A binder at this site on the N-terminal Rossmann domain of Mycobacterium tuberculosis ketol-acid reductoisomerase faced a mixed chemical surface. Greasy side chains from loops, strands and helices lay among polar groups and stretches of backbone, and covering such a patch means burying hydrocarbon without leaving polar atoms short of partners. All structures and binding effects described here were computed, not measured.

The target sequence was: LEMFYDDDADLSIIQGRKVGVIGYGSQGHAHSLSLRDSGVQVRVGLKQGSRSRPKVEEQGLDVDTPAEVAKWADVVMVLAPDTAQAEIFAGDIEPNLKPGDALFFGHGLNVHFGLIKPPADVAVAMVAPKGPGHLVRRQFVDGKGVPCLVAVEQDPRGDGLALALSYAKAIGGTRAGVIKT

The starting design, a 64-residue minibinder, was: MTEKDKEAFLKFLEWGFPDLPKEVKRYVIKNALKAGYTKEDLIEFMKEKASEENYEEFLKELNQ

Here is the predicted structure of the unmutated complex.
Amino acid sequence: LEMFYDDDADLSIIQGRKVGVIGYGSQGHAHSLSLRDSGVQVRVGLKQGSRSRPKVEEQGLDVDTPAEVAKWADVVMVLAPDTAQAEIFAGDIEPNLKPGDALFFGHGLNVHFGLIKPPADVAVAMVAPKGPGHLVRRQFVDGKGVPCLVAVEQDPRGDGLALALSYAKAIGGTRAGVIKT
Amino acid sequence: MTEKDKEAFLKFLEWGFPDLPKEVKRYVIKNALKAGYTKEDLIEFMKEKASEENYEEFLKELNQ
């Protein structure tokens, strides 16, 4: 296994991409705000009528349905509850994925992989901070970070690790340490 | 091993341990020991810093 820090990651990579964050629990909140603070284009995907929409709007973040966000984004980070991910993927994300897009998960690639079968021309990676979302956000705001795991499951263009590390940097993970599995 | 590496391993232990894959749990413990921490050092650290759940999972893995 290998450890990465800030000097191993190029923030400009993720800054050049449009990132859709699907879900706004504690991790979705932390990712969305820290990505934005890092200069990344971010939209939050939530169902119409979600109780979380006012919270997103209160922060000045753009929110739309998961399908519209997936259509707009070229990196889709899936942070919806584990029990809803397969349904949201099949109904809203998969139809809108394009060649060269990346599909990211924040937790348990092994748990989700058997239920989600991404197109072969899409990068698939995990970027998983190893701490609660409120800690991830607080550490970032304090100029610190929560260490992360990254894993690249599918990498049709060969740049999946660089993209995942750039994302991890944008949320503060490379400040603390990132293990590639 | 750098001081930055040592700090990273302790943060993985303190905040993330129950949610780590088994091979990563072993890697983190192995490298913390290589950094010069004794088993007793890590036990005392985890007693002080970690949640009860993290501590119990850590002990299970440490004793394998």

The binder met the target through its first helix, the following loop and Tyr27 in its second helix. A script made each candidate by introducing swaps into the parent sequence, meaning the best design up to that point.

The first candidate combined E3R and W15T, and computed binding went down sharply. Binder position 3 had no steady contact as either Glu or Arg. Trp15, also in the first helix, had rested against target Leu135, Gln139, Val146 and Pro147, whereas the small Thr15 touched target Met3 in a different binding pose. Loss of the large ring was the likelier cause, though this pair alone could not establish that.

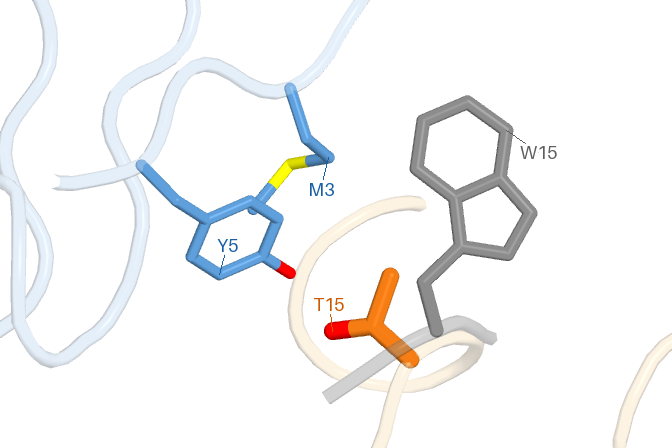
W15T near target Met3 and Tyr5, with the old binder laid onto the new pose, the old side chain gray, the new one orange and target residues blue. Throughout, dashed lines are the polar contacts of just the one model drawn; the text follows the consensus of the predictions, so the two can differ.

K4Q, D5E and W15Y together were predicted to be tolerated, with no gain to justify replacing the parent sequence. Binder Tyr15 still lay against target Leu135, Val146 and Pro147, and it hydrogen-bonded to Gln139. Binder Gln4 and Glu5 stayed on target Tyr5 but lost their predecessors' hydrogen bonds to it. Tyrosine thus seemed a plausible substitute for tryptophan, offering both an aromatic face and a polar group, at least alongside these other swaps.

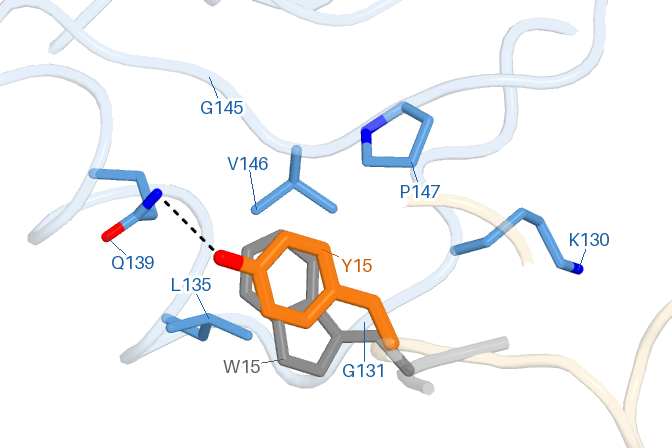
W15Y with target Leu135, Gln139, Val146 and Pro147.

For G16Y, the predicted effect was strongly negative. Gly16, in the loop after the binder's first helix, had only grazed target Lys130, and with tyrosine there the binder could not be placed reliably. Glycine fits tight spaces and adopts backbone angles that other residues find costly, and either property might have mattered.

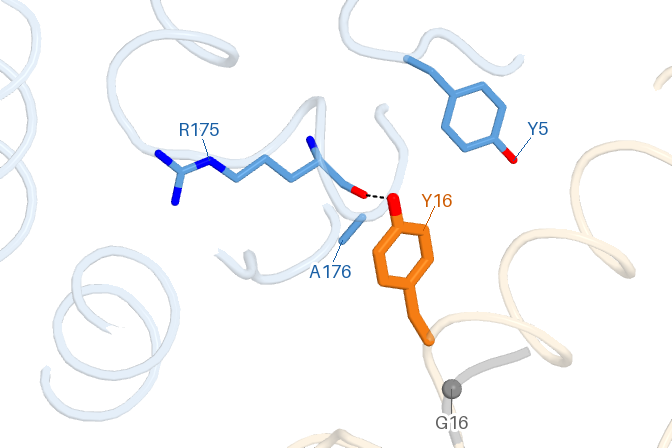
G16Y near target Tyr5, Arg175 and Ala176, with the old binder superimposed on the new pose.

The L20W candidate was predicted to bind far more weakly. Leu20, in the same binder loop, had nestled against target Lys130 and Leu149, but the tryptophan version yielded no trustworthy arrangement. Both side chains are hydrophobic, so the bulk and rigid shape of the indole were probably the trouble.

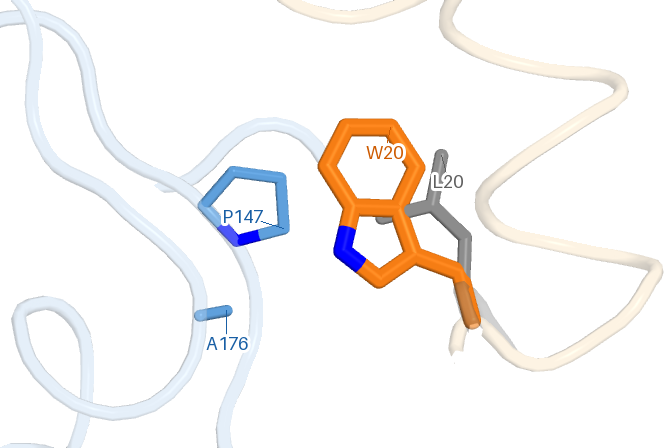
L20W near target Pro147 and Ala176, with the old binder overlaid on the new pose.

W15T on its own was predicted to be severely damaging. The complex no longer had a well-defined pose, which showed that this swap needed no help from E3R to do harm. A short, polar threonine presumably could not cover the target surface from Leu135 to Pro147, and its branching near the backbone also suits helices poorly.

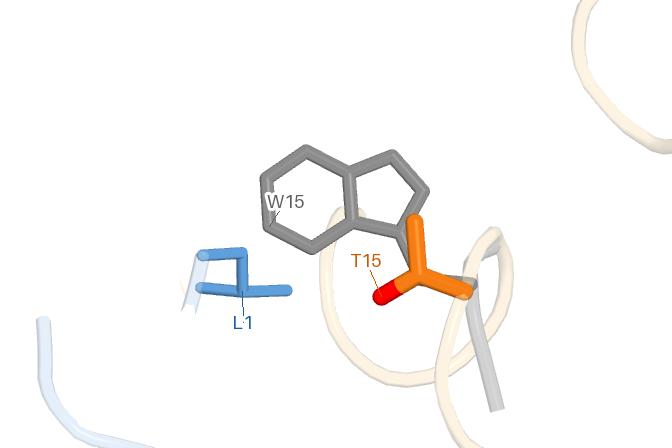
W15T near target Leu1, with the old binder laid onto the new pose.

With W15L, computed binding went down clearly, though less than with threonine. Binder Leu15 kept hold of target Leu135 but did not reach Gln139, Val146 or Pro147. Elsewhere, binder Asp5 and Tyr27 each lost a hydrogen bond, and new contacts such as binder Lys11 with target Ala176 did not compensate. Position 15 apparently needed breadth as well as greasiness.

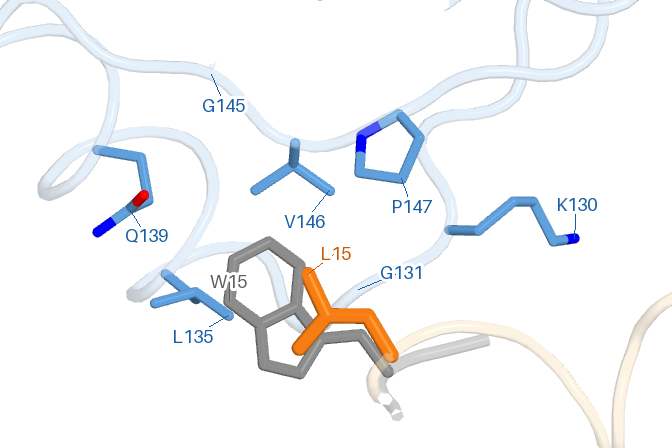
W15L with target Leu135, Gln139, Val146 and Pro147.

A candidate carrying F9I, F12I and V28L was predicted to bind more weakly. Phe12, in the binder's first helix, had spanned target Met3, Lys130, Pro147, Cys148, Leu149 and Ile179, and Ile12 retained only Lys130, Pro147 and Ile179. Binder Ile9 lost the contact that Phe9 had made with target Met3, while binder position 28 merely brushed Ile179 either way. Thinner packing was a reasonable explanation, but no single swap could be blamed.

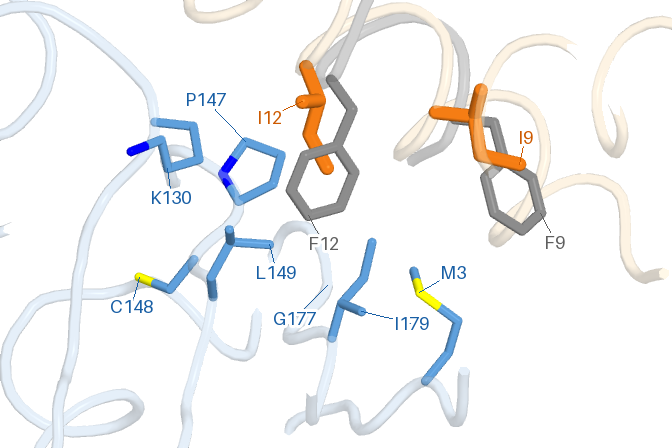
F12I and F9I with target Met3, Lys130, Pro147, Cys148, Leu149 and Ile179.

Pairing F12S with Y27F had a large negative predicted effect, and no dependable pose emerged. Serine removed the binder ring that had sat at the middle of the patch. Phenylalanine removed the hydroxyl of binder Tyr27, a residue that had hydrogen-bonded to the backbone of target Leu1. The first change was chemically more drastic and therefore the stronger suspect.

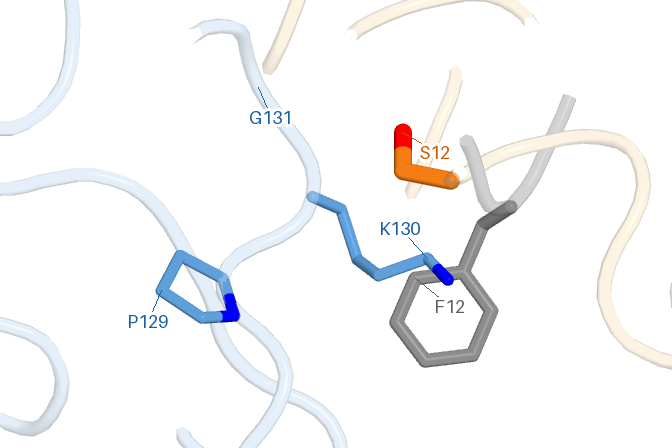
F12S near target Pro129, Lys130 and Gly131, with the old binder superimposed on the new pose.

A8M made computed binding go up, and this candidate became the parent sequence. Ala8, in the binder's first helix, had touched target Met3 and Tyr5. Met8 kept Met3, gave up Tyr5 and extended to Gly177 and Ile179. Binder Val24 also picked up target Leu149, while binder Phe12 let go of Met3. The long, flexible methionine probably filled hydrophobic space that a methyl group had left open.

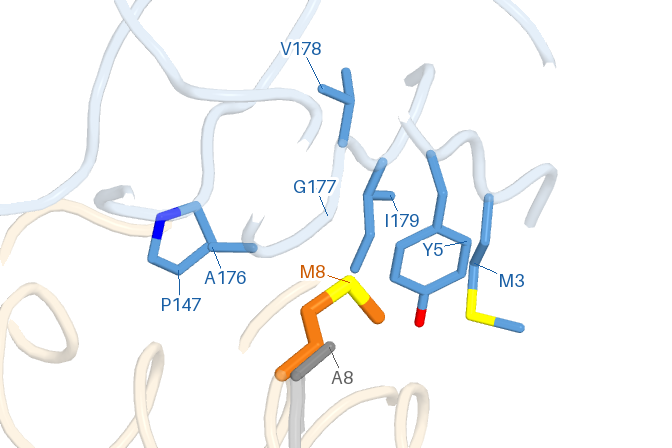
A8M with target Met3, Tyr5, Gly177 and Ile179.

On that background, K4Q, G16S and Y27F were predicted to be highly damaging. The swaps altered the binder's contact with target Tyr5, its loop beside target Lys130 and its contact with target Leu1 all at once. Since the resulting placement was unreliable, the contacts could not say which mattered.

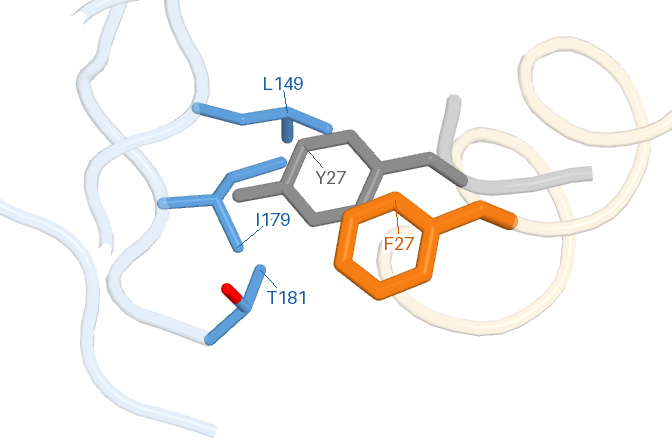
Y27F near target Leu149, Ile179 and Thr181, with the old binder overlaid on the new pose.

G16S alone also sent computed binding steeply down, again without a credible pose, so it was enough to account for the preceding result. Small serine had now fared as badly as bulky tyrosine. Because binder Gly16 hardly met the target, its role was probably structural, letting the chain turn or pack closely as it left the first helix.

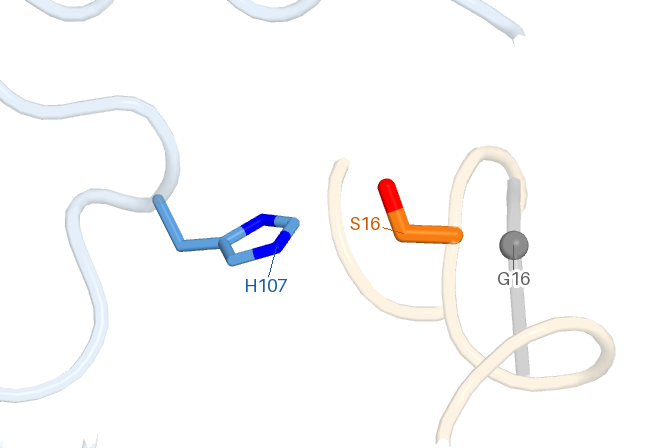
G16S near target His107, with the old binder laid onto the new pose.

The combination of D5E, K11R and W15F was predicted to bind much more weakly. Binder Phe15 held target Leu135 and Pro147 but lost Gln139 and Val146, and the hydrogen bonds from binder positions 4 and 5 to target Tyr5 disappeared. Binder Arg11 kept the Pro147 contact and added hydrogen bonds to target Gln139 and the Gly145 backbone, which did not rescue the candidate. D5E had earlier been tolerated beside Tyr15, hinting that phenylalanine's shorter reach or missing polar group mattered, although the backgrounds differed.

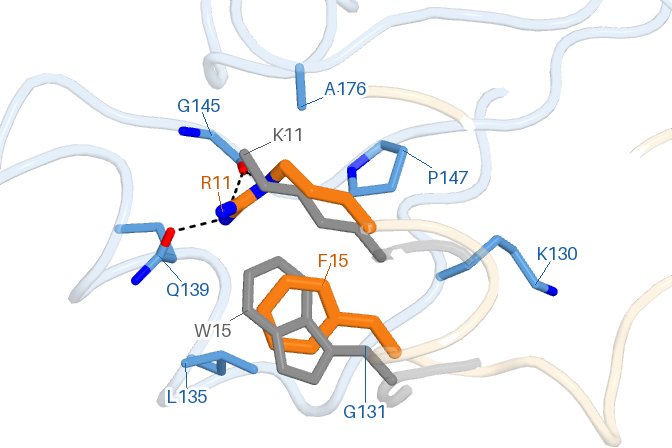
W15F and K11R with target Leu135, Gln139, Gly145 and Pro147.

F9I, F12L and Y27F left computed binding about unchanged, and the parent sequence stayed. Binder Ile9 lost target Met3, and binder Leu12 kept only Lys130 and Pro147. In exchange, binder Phe27 gained target Met3, binder Met8 reached Pro147, and binder Lys4 and Lys11 hydrogen-bonded to the target backbone at Arg175 and Gly145, respectively. These gains may have offset the losses, and in this setting an aromatic ring at position 12 was dispensable.

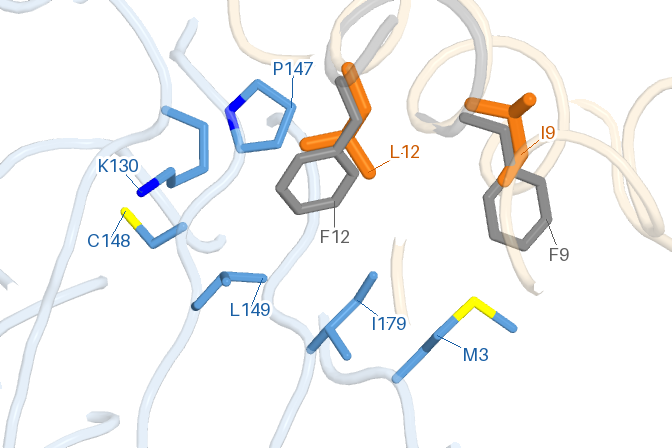
F12L and F9I with target Met3, Lys130, Pro147, Cys148, Leu149 and Ile179.

The predicted effect of M8I with Y27W was strongly negative. Binder Ile8 touched target Met3 and Gly177 but fell short of Ile179, while binder Trp27 lay on Leu1, Met3 and Ile179 without tyrosine's hydrogen bond. The backbone hydrogen bonds from binder Lys4 and Asp5 to target Tyr5 vanished, as did the contact between binder Phe12 and target Cys148. Either the branched isoleucine or the larger ring could have nudged the first helix out of position.

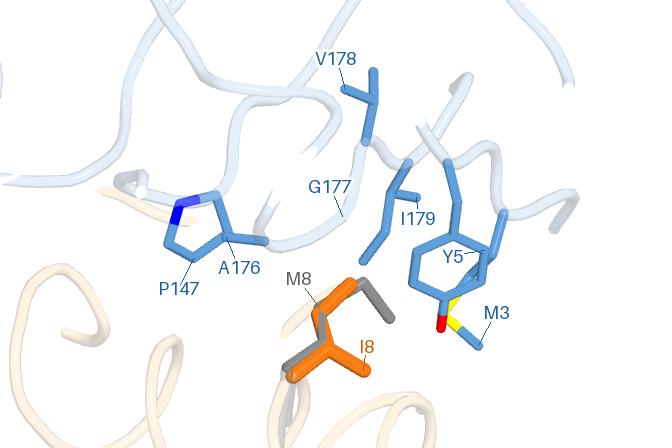
M8I with target Met3, Tyr5, Gly177 and Ile179.

Y27F by itself was predicted to be tolerated but brought no advantage, so it was not kept. The ring in the binder's second helix remained on target Leu1 and Ile179, trading its hydrogen bond to the Leu1 backbone for contact with Met3. Binder Val24 slipped off target Leu149. The hydroxyl therefore appeared optional, which strengthened the case against F12S in the earlier pair.

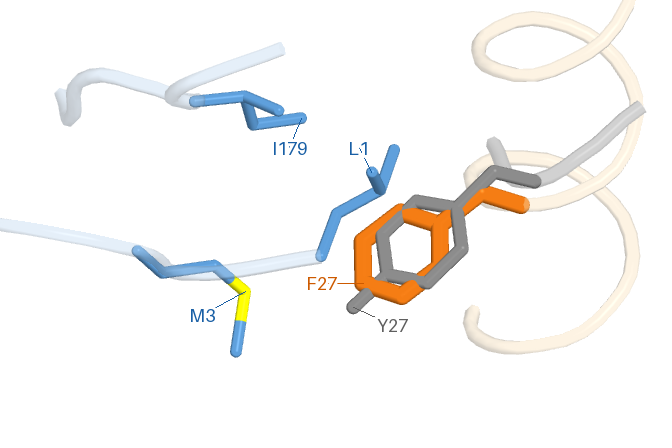
Y27F with target Leu1, Met3 and Ile179.

When K4R accompanied Y27F, the candidate was predicted to bind slightly more tightly, and both swaps entered the parent sequence. Binder Arg4 leaned on target Tyr5 and made a backbone hydrogen bond to it, just as lysine had. Binder Phe27 behaved as before, but this time Val24 kept its contact with target Leu149. Comparison with Y27F alone pointed to arginine for the small gain, although its own contacts did not explain why.

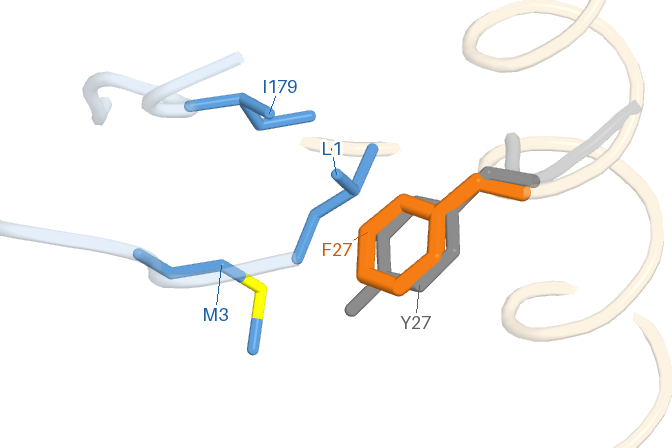
Y27F, in the candidate with K4R, beside target Leu1, Met3 and Ile179.

R4Q, P18A and M46A were predicted to be advantageous as a group, and all were carried forward. Binder Gln4 stayed against target Tyr5 but lost the backbone hydrogen bond. Neither binder position 18, in the loop, nor position 46, in the third helix, touched the target steadily before or after. The contacts offered no explanation; a change in the binder's own conformation was possible, but no individual swap could be credited.

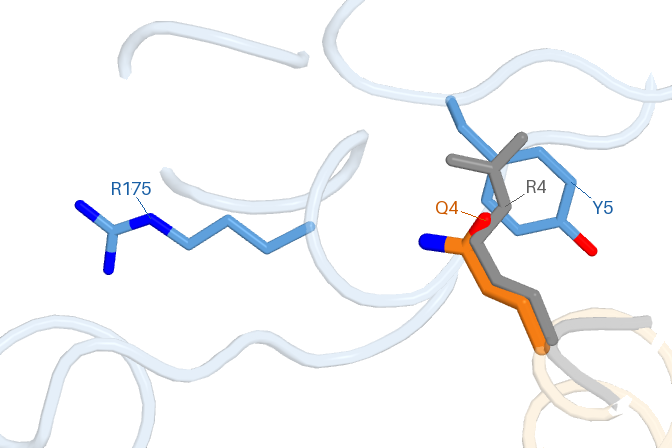
R4Q with target Tyr5 and Arg175.

With W15L, G16W and F27L, computed binding went down a long way, and no convincing pose remained. The binder lost the rings that had covered target Leu135 and Pro147 on one side and Leu1, Met3 and Ile179 on the other, along with its loop glycine. Earlier single swaps made positions 15 and 16 likely contributors, while the effect of F27L stayed unknown.

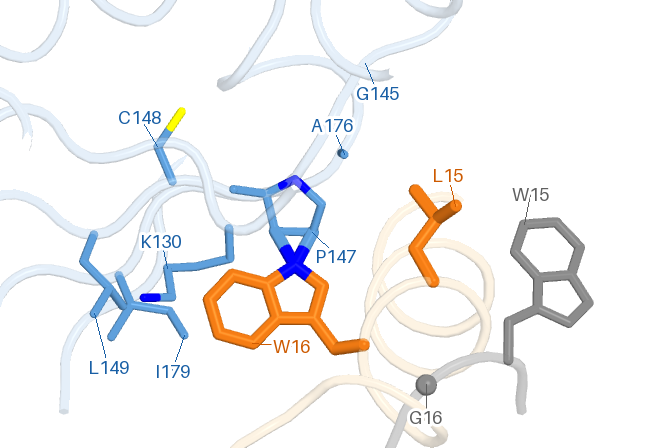
W15L and G16W near target Lys130, Pro147, Leu149 and Ile179, with the old binder superimposed on the new pose.

The best design overall differed from the start by K4Q, A8M, P18A, Y27F and M46A, and it was predicted to bind far more tightly, with a confidently modelled interface. That model also showed a salt bridge from binder Asp19 to target Lys130, binder Glu23 against target Leu1, and binder Met8 reaching target Ala176.

Its sequence was: MTEQDKEMFLKFLEWGFADLPKEVKRFVIKNALKAGYTKEDLIEFAKEKASEENYEEFLKELNQ

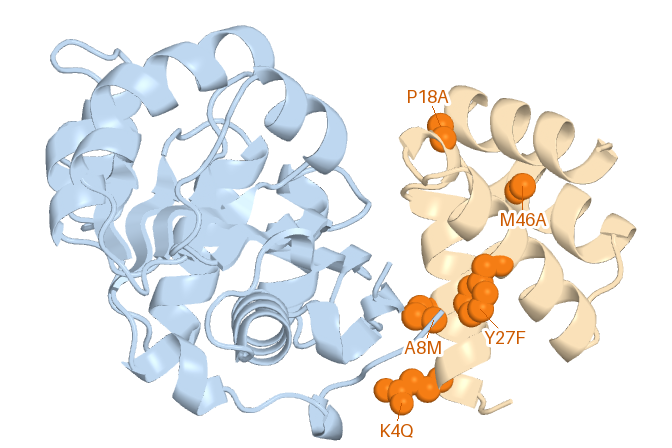
The whole final complex, with the target pale blue, the binder pale orange and side chains that differ from the start as orange spheres.

Taken together, the predictions favored a binder whose first helix presented a broad hydrophobic face at positions 8, 12 and 15. Position 8 did best with a long, flexible methionine reaching target Gly177 and Ile179. Position 12 suited phenylalanine over target Pro147, Cys148, Leu149 and Ile179, with leucine tolerated in one combination. Position 15 called for a large aromatic spanning target Leu135, Gln139, Val146 and Pro147, either tryptophan or, in one combination, tyrosine.

Around that core, the favored binder kept Gly16 in the loop, Leu20 against target Lys130 and Leu149, and phenylalanine or tyrosine at position 27 over target Leu1 and Ile179. Binder Asp5 supplied hydrogen bonds to target Tyr5, while position 4 accepted lysine, arginine or glutamine. The predictions argued most directly against replacing Gly16, shrinking Trp15 to threonine or leucine, and enlarging Leu20 to tryptophan. Serine or isoleucine at 12, phenylalanine at 15, isoleucine at 8 and tryptophan at 27 also warranted caution, though each was seen only alongside other swaps.